# Editing a nanobody against an HTH domain protein

The target is a helix-turn-helix (HTH) domain protein.

Target sequence: MSSDDQSDDDSDPLEDLYVDASNIDQQRIRDVLTDLIAIDRETGNPRFYQEFDELDTKRKFTAVLLYRRALAALDDLEDDGALGKGSGYFADLLDVDNSTIRHNVGDLDFVTNDDEQGGYHIPAHSIKRAVDYLQEDSS

Its binding site combines helices, a short stretch of strand and loops rich in acidic residues. The binder is a nanobody.

Starting nanobody: QVQLQESGGGLVQAGGSLRLSCAASGSVSSKNPMGWYRQAPGKQREFVAISYSWFTEYAGSVKGRFTISRDNAKNTVYLQMNSLEPEDTAVYYCNVRKKGKNYWGQGTQVTVSA

Folding the sequences together gives this model.
Amino acid sequence: MSSDDQSDDDSDPLEDLYVDASNIDQQRIRDVLTDLIAIDRETGNPRFYQEFDELDTKRKFTAVLLYRRALAALDDLEDDGALGKGSGYFADLLDVDNSTIRHNVGDLDFVTNDDEQGGYHIPAHSIKRAVDYLQEDSS
Amino acid sequence: QVQLQESGGGLVQAGGSLRLSCAASGSVSSKNPMGWYRQAPGKQREFVAISYSWFTEYAGSVKGRFTISRDNAKNTVYLQMNSLEPEDTAVYYCNVRKKGKNYWGQGTQVTVSA
């Protein structure tokens, strides 16, 4: 039987299952960063809360990567659009050596270093993993 | 290039209401934050309200009195201003954030008389 009998008025019973995955990820990012990082309205630069300053380096690095995902979602990355950054960017922000950044990121399986993306970043499919990491007990 | 055109300013008595509009032309999408700032004579420009893609934010001095809304199909942001006070007198500027840059309109005058 061909599909020629299909009516345009039929509702698809599965349409309620569709979600906008980017909206879910944006909400996850907002929820985890609320107490950690604000975005300066005039510059786009991060502003760190006290709770951020108490994180270890891996968690600080993860939070900054998610902040860059937030900038991407807001279309507020720099003109070249690069999501990723090299270790120097993070070292300056976190006030640590470049080697500290490079040493710590090898353990984070949700972080990718990709020259075409500008360096270290969290791929879209890894956002939940990064958020979960920040919500884990660090003891 | 982004261009912004504000409208809806004017003279109103204290306790009154105004609705500002800002139409964006050029390359602006629902992802770009759009909002309002204001500058009273002799003062620095200050934040009023902003619409992000997933939330809104207000300055404390206007919260509860002003409401920002957005029509993404028209790339237009609105500021509903209720219970206006003489201290709200200012030039109101529309703002868009895009690619790390701020874009500003020319502003619309709001004057609230006692």

On the target, the helices contribute Gln26, Gln27, Arg30, Tyr67, Leu71, Ala73 and Leu74, and the strand Gly44 and Asn45. One loop carries Arg41 to Thr43, another Asp75 to Asp79. The nanobody meets this surface mainly through its variable loops, CDR1 to CDR3. Numbering is sequential along each chain and follows no antibody scheme.

Every structure and outcome here is computed rather than measured. Each mutant is compared with its parent, the best design so far.

## Y52D and R97N

What happens with aspartate replacing a CDR2 tyrosine and asparagine replacing a CDR3 arginine?

Prediction: The mutant ranks far lower, so the parent stays. In the parent, Tyr52 rests against target Leu74, while Arg97 forms a salt bridge with target Asp76 and a hydrogen bond to the backbone of target Glu42. The mutant cannot be placed reliably. Losing the ring, the positive charge or both may be responsible.

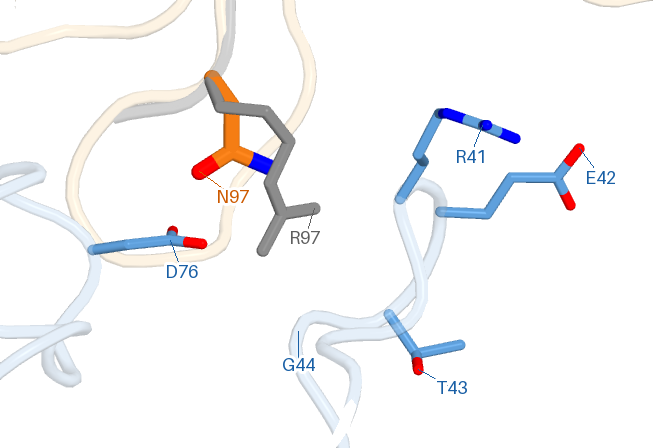
R97N laid onto the parent's pose, with the old side chain gray, the new one orange, and target residues including Glu42 and Asp76 blue. Dashes in these pictures mark polar contacts in a single prediction; the text counts only contacts that most of the models share.

## N32S and K99R

Do two conservative edits, serine in CDR1 and arginine in CDR3, make a difference?

Prediction: Predicted affinity is much lower, and neither edit is kept. The parent's Asn32 hydrogen-bonds to target Asp75, which its Lys99 also holds through a salt bridge and a backbone hydrogen bond. Serine may be too short or arginine awkwardly shaped, but no dependable model emerges to settle this.

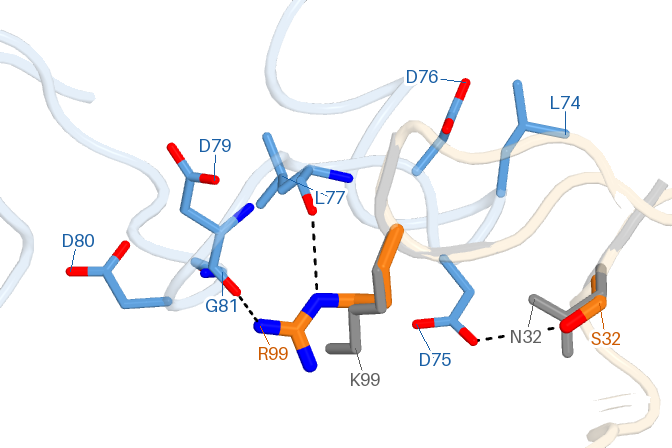
N32S and K99R near target Leu74, Asp75 and Asp76.

## N102R

How does a positive charge near the end of CDR3 fare?

Prediction: It ranks far below the parent and is dropped. Binder Asn102 hydrogen-bonds to the backbone of target Glu42, whereas the mutant's position is uncertain. Arginine may be too large here, even beside an acidic residue.

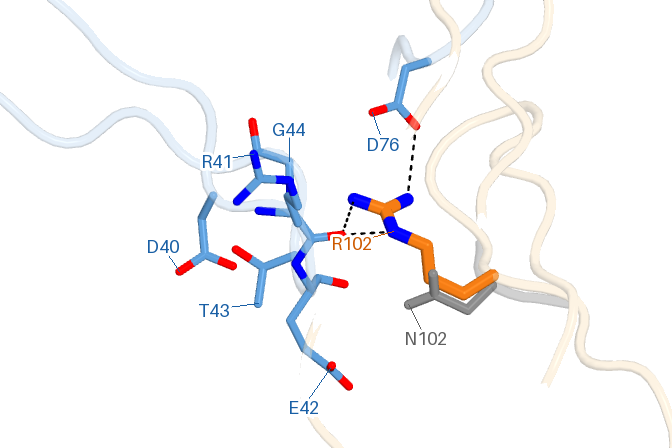
N102R beside target Arg41, Glu42 and Thr43.

## K99N and G100Y

What if neighboring lysine and glycine in CDR3 become asparagine and tyrosine?

Prediction: This mutant ranks far higher and becomes the parent. Binder Asn99 gives up lysine's salt bridge to target Asp75 but keeps the bond between their backbones. Binder Tyr100 retains glycine's backbone hydrogen bond to target Asp76, while its side chain nestles against target Gly44, Leu71 and Glu78 and hydrogen-bonds to target Asn45. Filling that space plausibly helps, although the pair does not separate each edit's share.

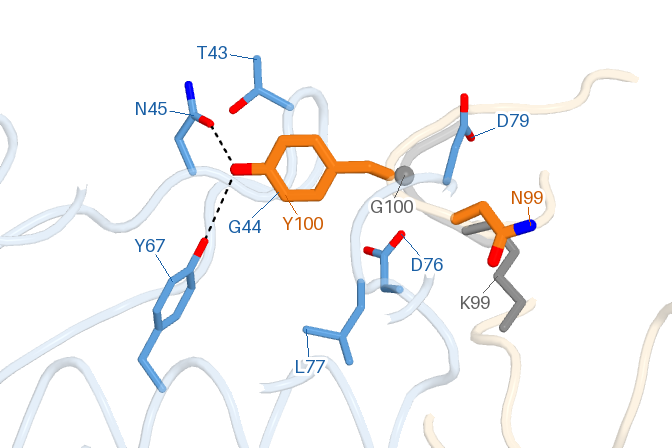
K99N and G100Y with target Gly44, Asn45, Tyr67 and Asp76.

## N32H and R97E

What comes of histidine in CDR1 together with a charge reversal in CDR3?

Prediction: The ranking is much lower, and the parent is retained. Its Asn32 hydrogen-bonds to both the side chain and backbone of target Asp75, and its Arg97 pairs with target Asp76. The mutant yields no trustworthy complex. Glutamate would probably repel that aspartate, though the bulkier histidine could also contribute.

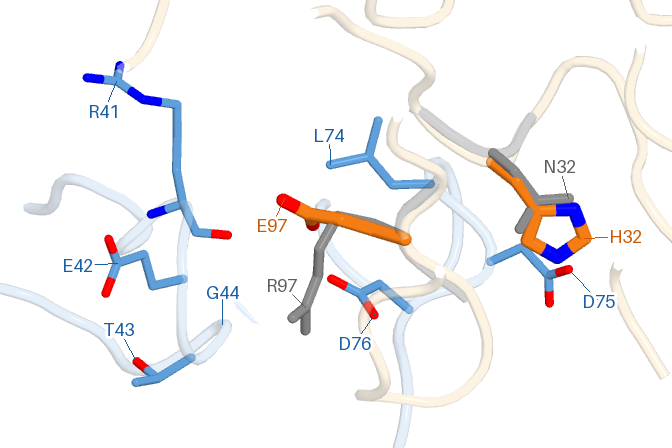
N32H and R97E overlaid on the parent's pose, near target Glu42, Asp75 and Asp76.

## Y52K and E57D

Within CDR2, what is the effect of trading tyrosine for lysine and shortening a glutamate?

Prediction: The pair is discarded, with far lower predicted affinity. Binder Tyr52 covers target Leu74, and binder Glu57 forms a salt bridge with target Arg41. The new contacts are unresolved, but lysine may suit leucine poorly, and aspartate may fall short of the arginine.

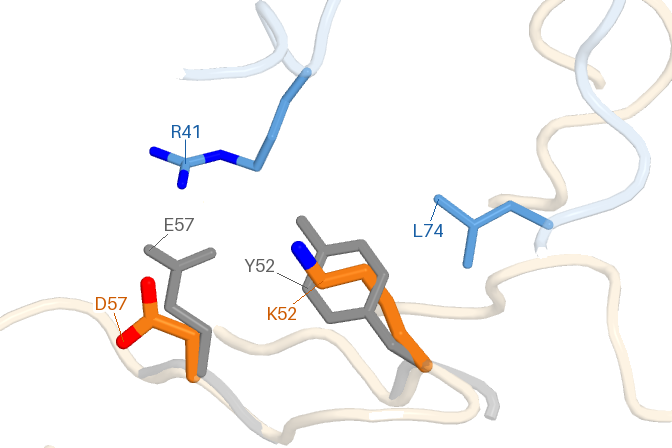
Y52K and E57D on the parent's pose, with target Arg41 and Leu74.

## R97L and N99Y

How does CDR3 respond to two more hydrophobic side chains, leucine and tyrosine?

Prediction: The mutant ranks much lower and is set aside. Leucine cannot reproduce the polar bonds from binder Arg97 to target Glu42 and Asp76, which is a likely cost. With no reliable placement, it is unclear whether tyrosine preserves the backbone bond from binder Asn99 to target Asp75.

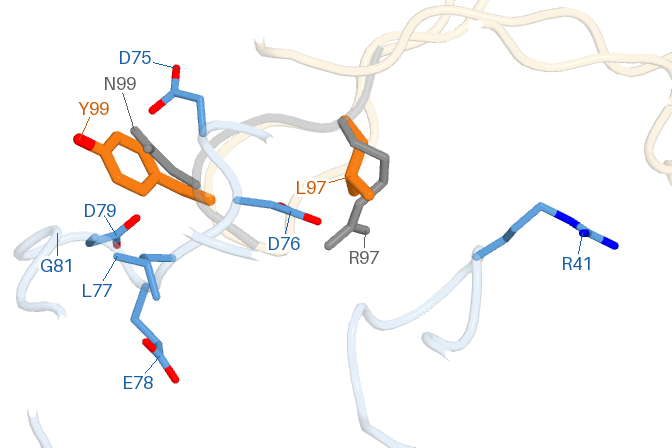
R97L and N99Y superimposed on the parent's pose, near target Asp75 and Asp76.

## Y52R and N102Y

Suppose CDR2 exchanges a tyrosine for arginine while CDR3 gains a tyrosine. What follows?

Prediction: Computed affinity is far lower, leaving the parent in place. The edits alter the side chains that meet target Leu74 and the backbone of target Glu42, and no clear binding arrangement remains. Either a charge beside leucine or a ring replacing a small amide could be the cause.

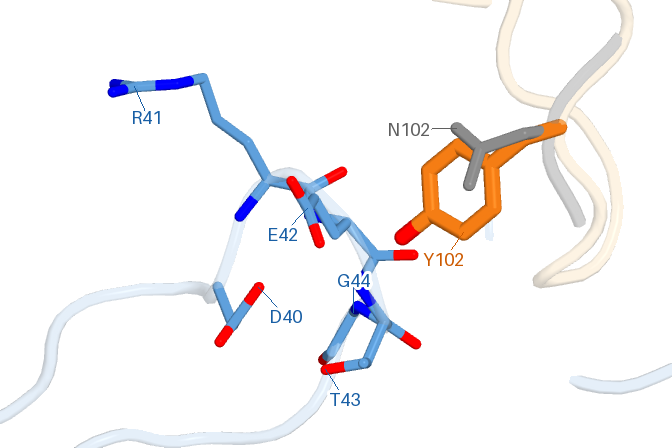
N102Y laid onto the parent's pose beside target Arg41 and Glu42.

## N99E

What does glutamate alone do at this CDR3 position?

Prediction: It ranks far lower and is not kept. Binder Asn99 bonds to target Asp75 only backbone to backbone, yet changing its side chain leaves the complex poorly defined. Repulsion from the target's acidic loop is a reasonable inference.

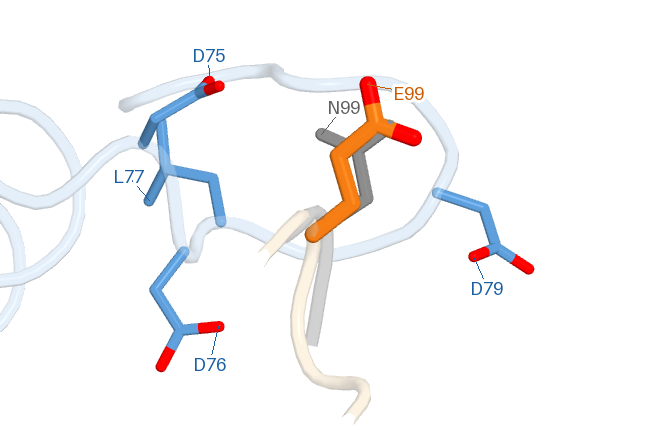
N99E near target Asp75, Asp76 and Asp79.

## R97K and N102K

Can lysines stand in for an arginine and an asparagine in CDR3?

Prediction: Expected affinity is much lower, so the parent continues. Its Arg97 and Asn102 both hydrogen-bond to the backbone of target Glu42, and the mutant finds no convincing fit. Lysine preserves a charge for target Asp76 but lacks arginine's flat, branched set of hydrogen-bond donors. That may matter, as may the lost amide.

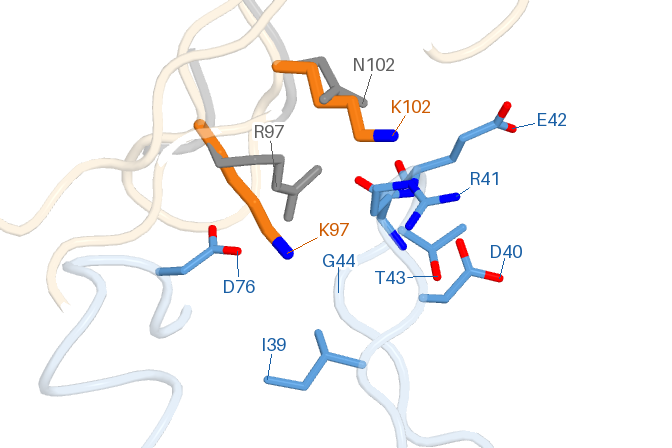
R97K and N102K on the parent's pose, with target Arg41, Glu42 and Asp76.

## K31N and Y100A

Where does a mutant land with asparagine in CDR1 and alanine in CDR3?

Prediction: It ranks lower, and both edits are dropped. Binder Lys31 lies against target Asp75, while its replacement only grazes target Ala73 to Asp75. Binder Ala100 keeps the backbone bond to target Asp76 and contact with target Glu78, but loses tyrosine's reach to target Gly44, Asn45 and Leu71. This suggests the tyrosine is useful, though K31N may share the cost.

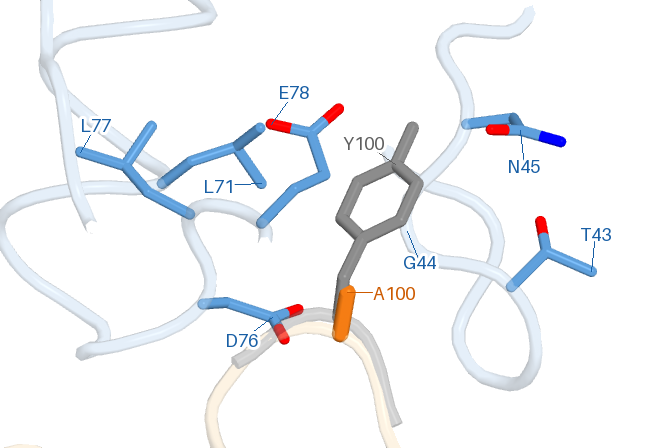
Y100A among target Gly44, Asn45, Leu71 and Glu78.

## K98N

What if a single CDR3 lysine becomes a neutral amide?

Prediction: The parent stays, as this mutant ranks far lower. Binder Lys98 forms a salt bridge with target Asp75 that asparagine cannot supply. The mutant's contacts are uncertain, but this isolated edit suggests that the charge pair matters.

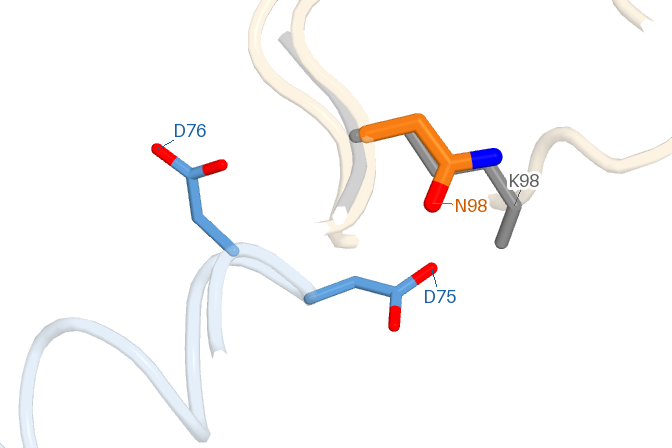
K98N overlaid on the parent's pose beside target Asp75 and Asp76.

## P33V

How does valine compare with proline in CDR1?

Prediction: Predicted affinity is higher, and P33V is carried forward. Binder Pro33 sits against target Leu74, whereas valine only brushes it, and a hydrogen bond from binder Ser53 to target Gln26 disappears. The contacts do not explain the gain.

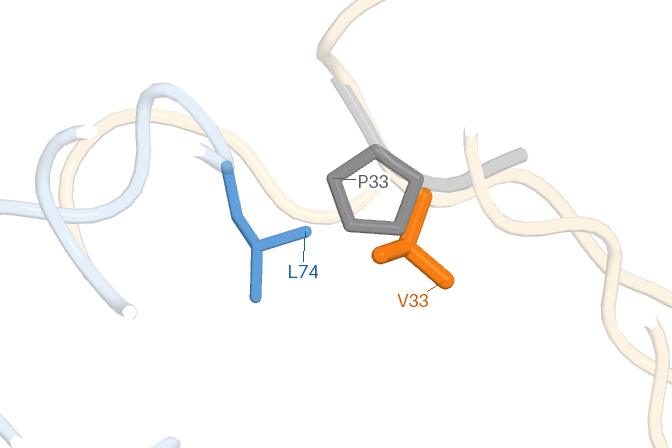
P33V next to target Leu74.

## F55E and E57W

What happens when CDR2 swaps an aromatic residue for an acid, and an acid for an aromatic residue?

Prediction: The combination ranks much lower and is left behind. Binder Phe55 has no consistent target contact in this parent, but binder Glu57 pairs with target Arg41. Tryptophan removes that charge and adds bulk, possibly explaining the lack of a well-defined complex, although F55E cannot be excluded.

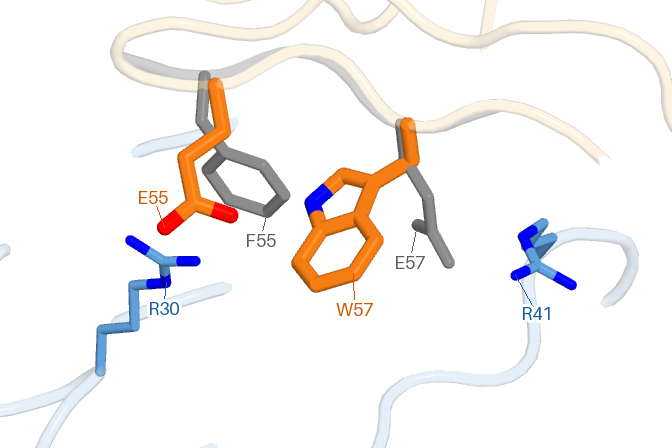
F55E and E57W on the parent's pose, with target Arg30 and Arg41.

## N99Y and Y100F

How do tyrosine and phenylalanine fare side by side in CDR3?

Prediction: Modelled affinity is far lower, and the parent is unchanged. Its Asn99 makes a backbone bond to target Asp75, and its Tyr100 hydrogen-bonds to target Asn45. Phenylalanine keeps the ring without the hydroxyl, and an adjacent ring might crowd the loop. The mutant's structure is too uncertain to tell which matters.

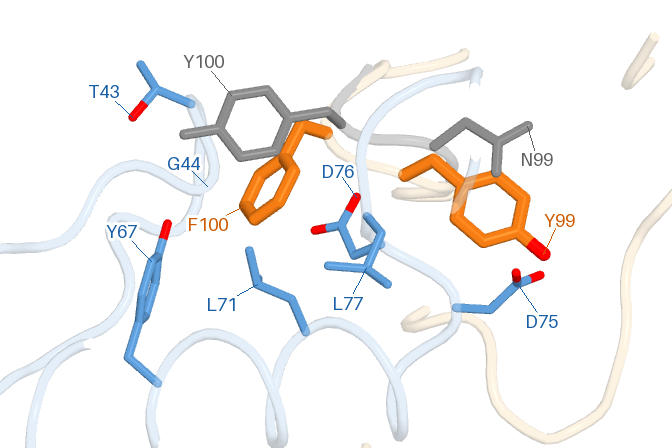
N99Y and Y100F laid onto the parent's pose, near target Tyr67, Leu71 and Asp75.

## F55V and N102Q

What results from a smaller hydrophobic residue in CDR2 and a longer amide in CDR3?

Prediction: The mutant ranks higher and takes over as parent. Binder Val55 leans on target Arg30, where phenylalanine had no lasting contact. Binder Gln102 hydrogen-bonds to the backbone of target Arg41 and lies against target Glu42, asparagine's former bonding partner.

Elsewhere, binder Trp54 gains contact with target Gln27 and binder Arg97 gains a bond to the backbone of target Arg41, while binder Tyr37 loses contact with target Glu42. A closer overall fit may explain the result, but neither edit can be credited alone.

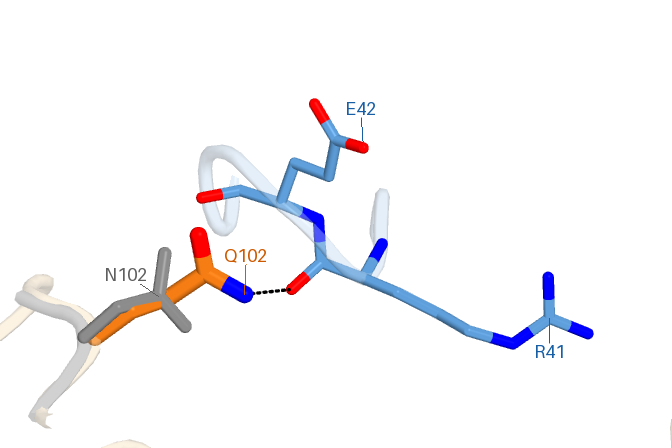
N102Q with target Arg41 and Glu42.

## K31N and Q102Y

What is the effect of asparagine in CDR1 combined with tyrosine in place of the new glutamine?

Prediction: This pair ranks far lower and is not adopted. In the parent, Lys31 touches target Leu74 and Gln102 bonds to the backbone of target Arg41. The mutant has no dependable orientation, perhaps because a rigid ring cannot follow the amide into position. K31N may also contribute.

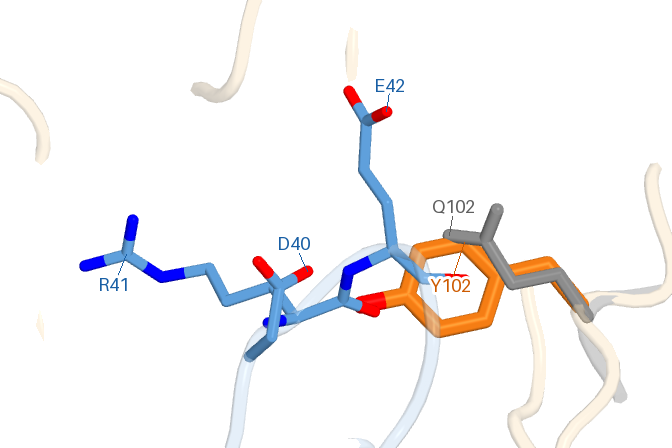
Q102Y superimposed on the parent's pose beside target Asp40, Arg41 and Glu42.

## The final design

The best design overall carries P33V, F55V, K99N, G100Y and N102Q. It ranks far higher than the starting nanobody, and its interface is predicted with confidence.

Final nanobody: QVQLQESGGGLVQAGGSLRLSCAASGSVSSKNVMGWYRQAPGKQREFVAISYSWVTEYAGSVKGRFTISRDNAKNTVYLQMNSLEPEDTAVYYCNVRKNYKQYWGQGTQVTVSA

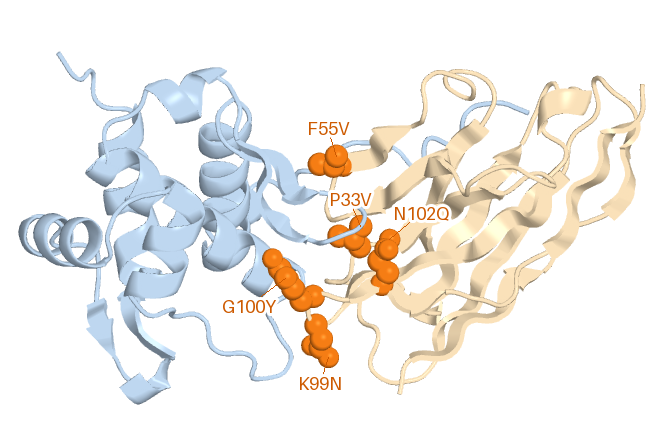
The whole final complex, with the target pale blue, the binder pale orange and side chains that differ from the start as orange spheres.

## What this target wants from a binder

The predictions favor a CDR3 that grips both target loops. Binder Arg97 links them, pairing with target Asp76 and bonding to the target backbone from Arg41 to Thr43. Binder Lys98 and Lys101 pair with target Asp75 and Asp79, respectively. Between those lysines, the favored combination is neutral Asn99 with Tyr100, which covers target Leu71 and hydrogen-bonds to target Asn45 and Tyr67. Binder position 102 appears to prefer a neutral amide.

Around this core, binder Val33 and Tyr52 offer nonpolar surface to target Leu74, and binder Trp54 and Val55 meet the helix bearing target Arg30. Binder Asn32 supplies a hydrogen bond for target Asp75, while target Arg41 receives an acid from binder Glu57 and a ring from framework Phe47.

Single edits argue against glutamate at binder position 99, arginine at 102 and losing the lysine at 98. Every mutant replacing binder Asn32, Tyr52, Glu57 or Arg97, or placing tyrosine at 99 or 102, also ranks far lower, though always alongside another edit. Even on this acidic site, the predictions favor positive charge at particular positions over simply adding more.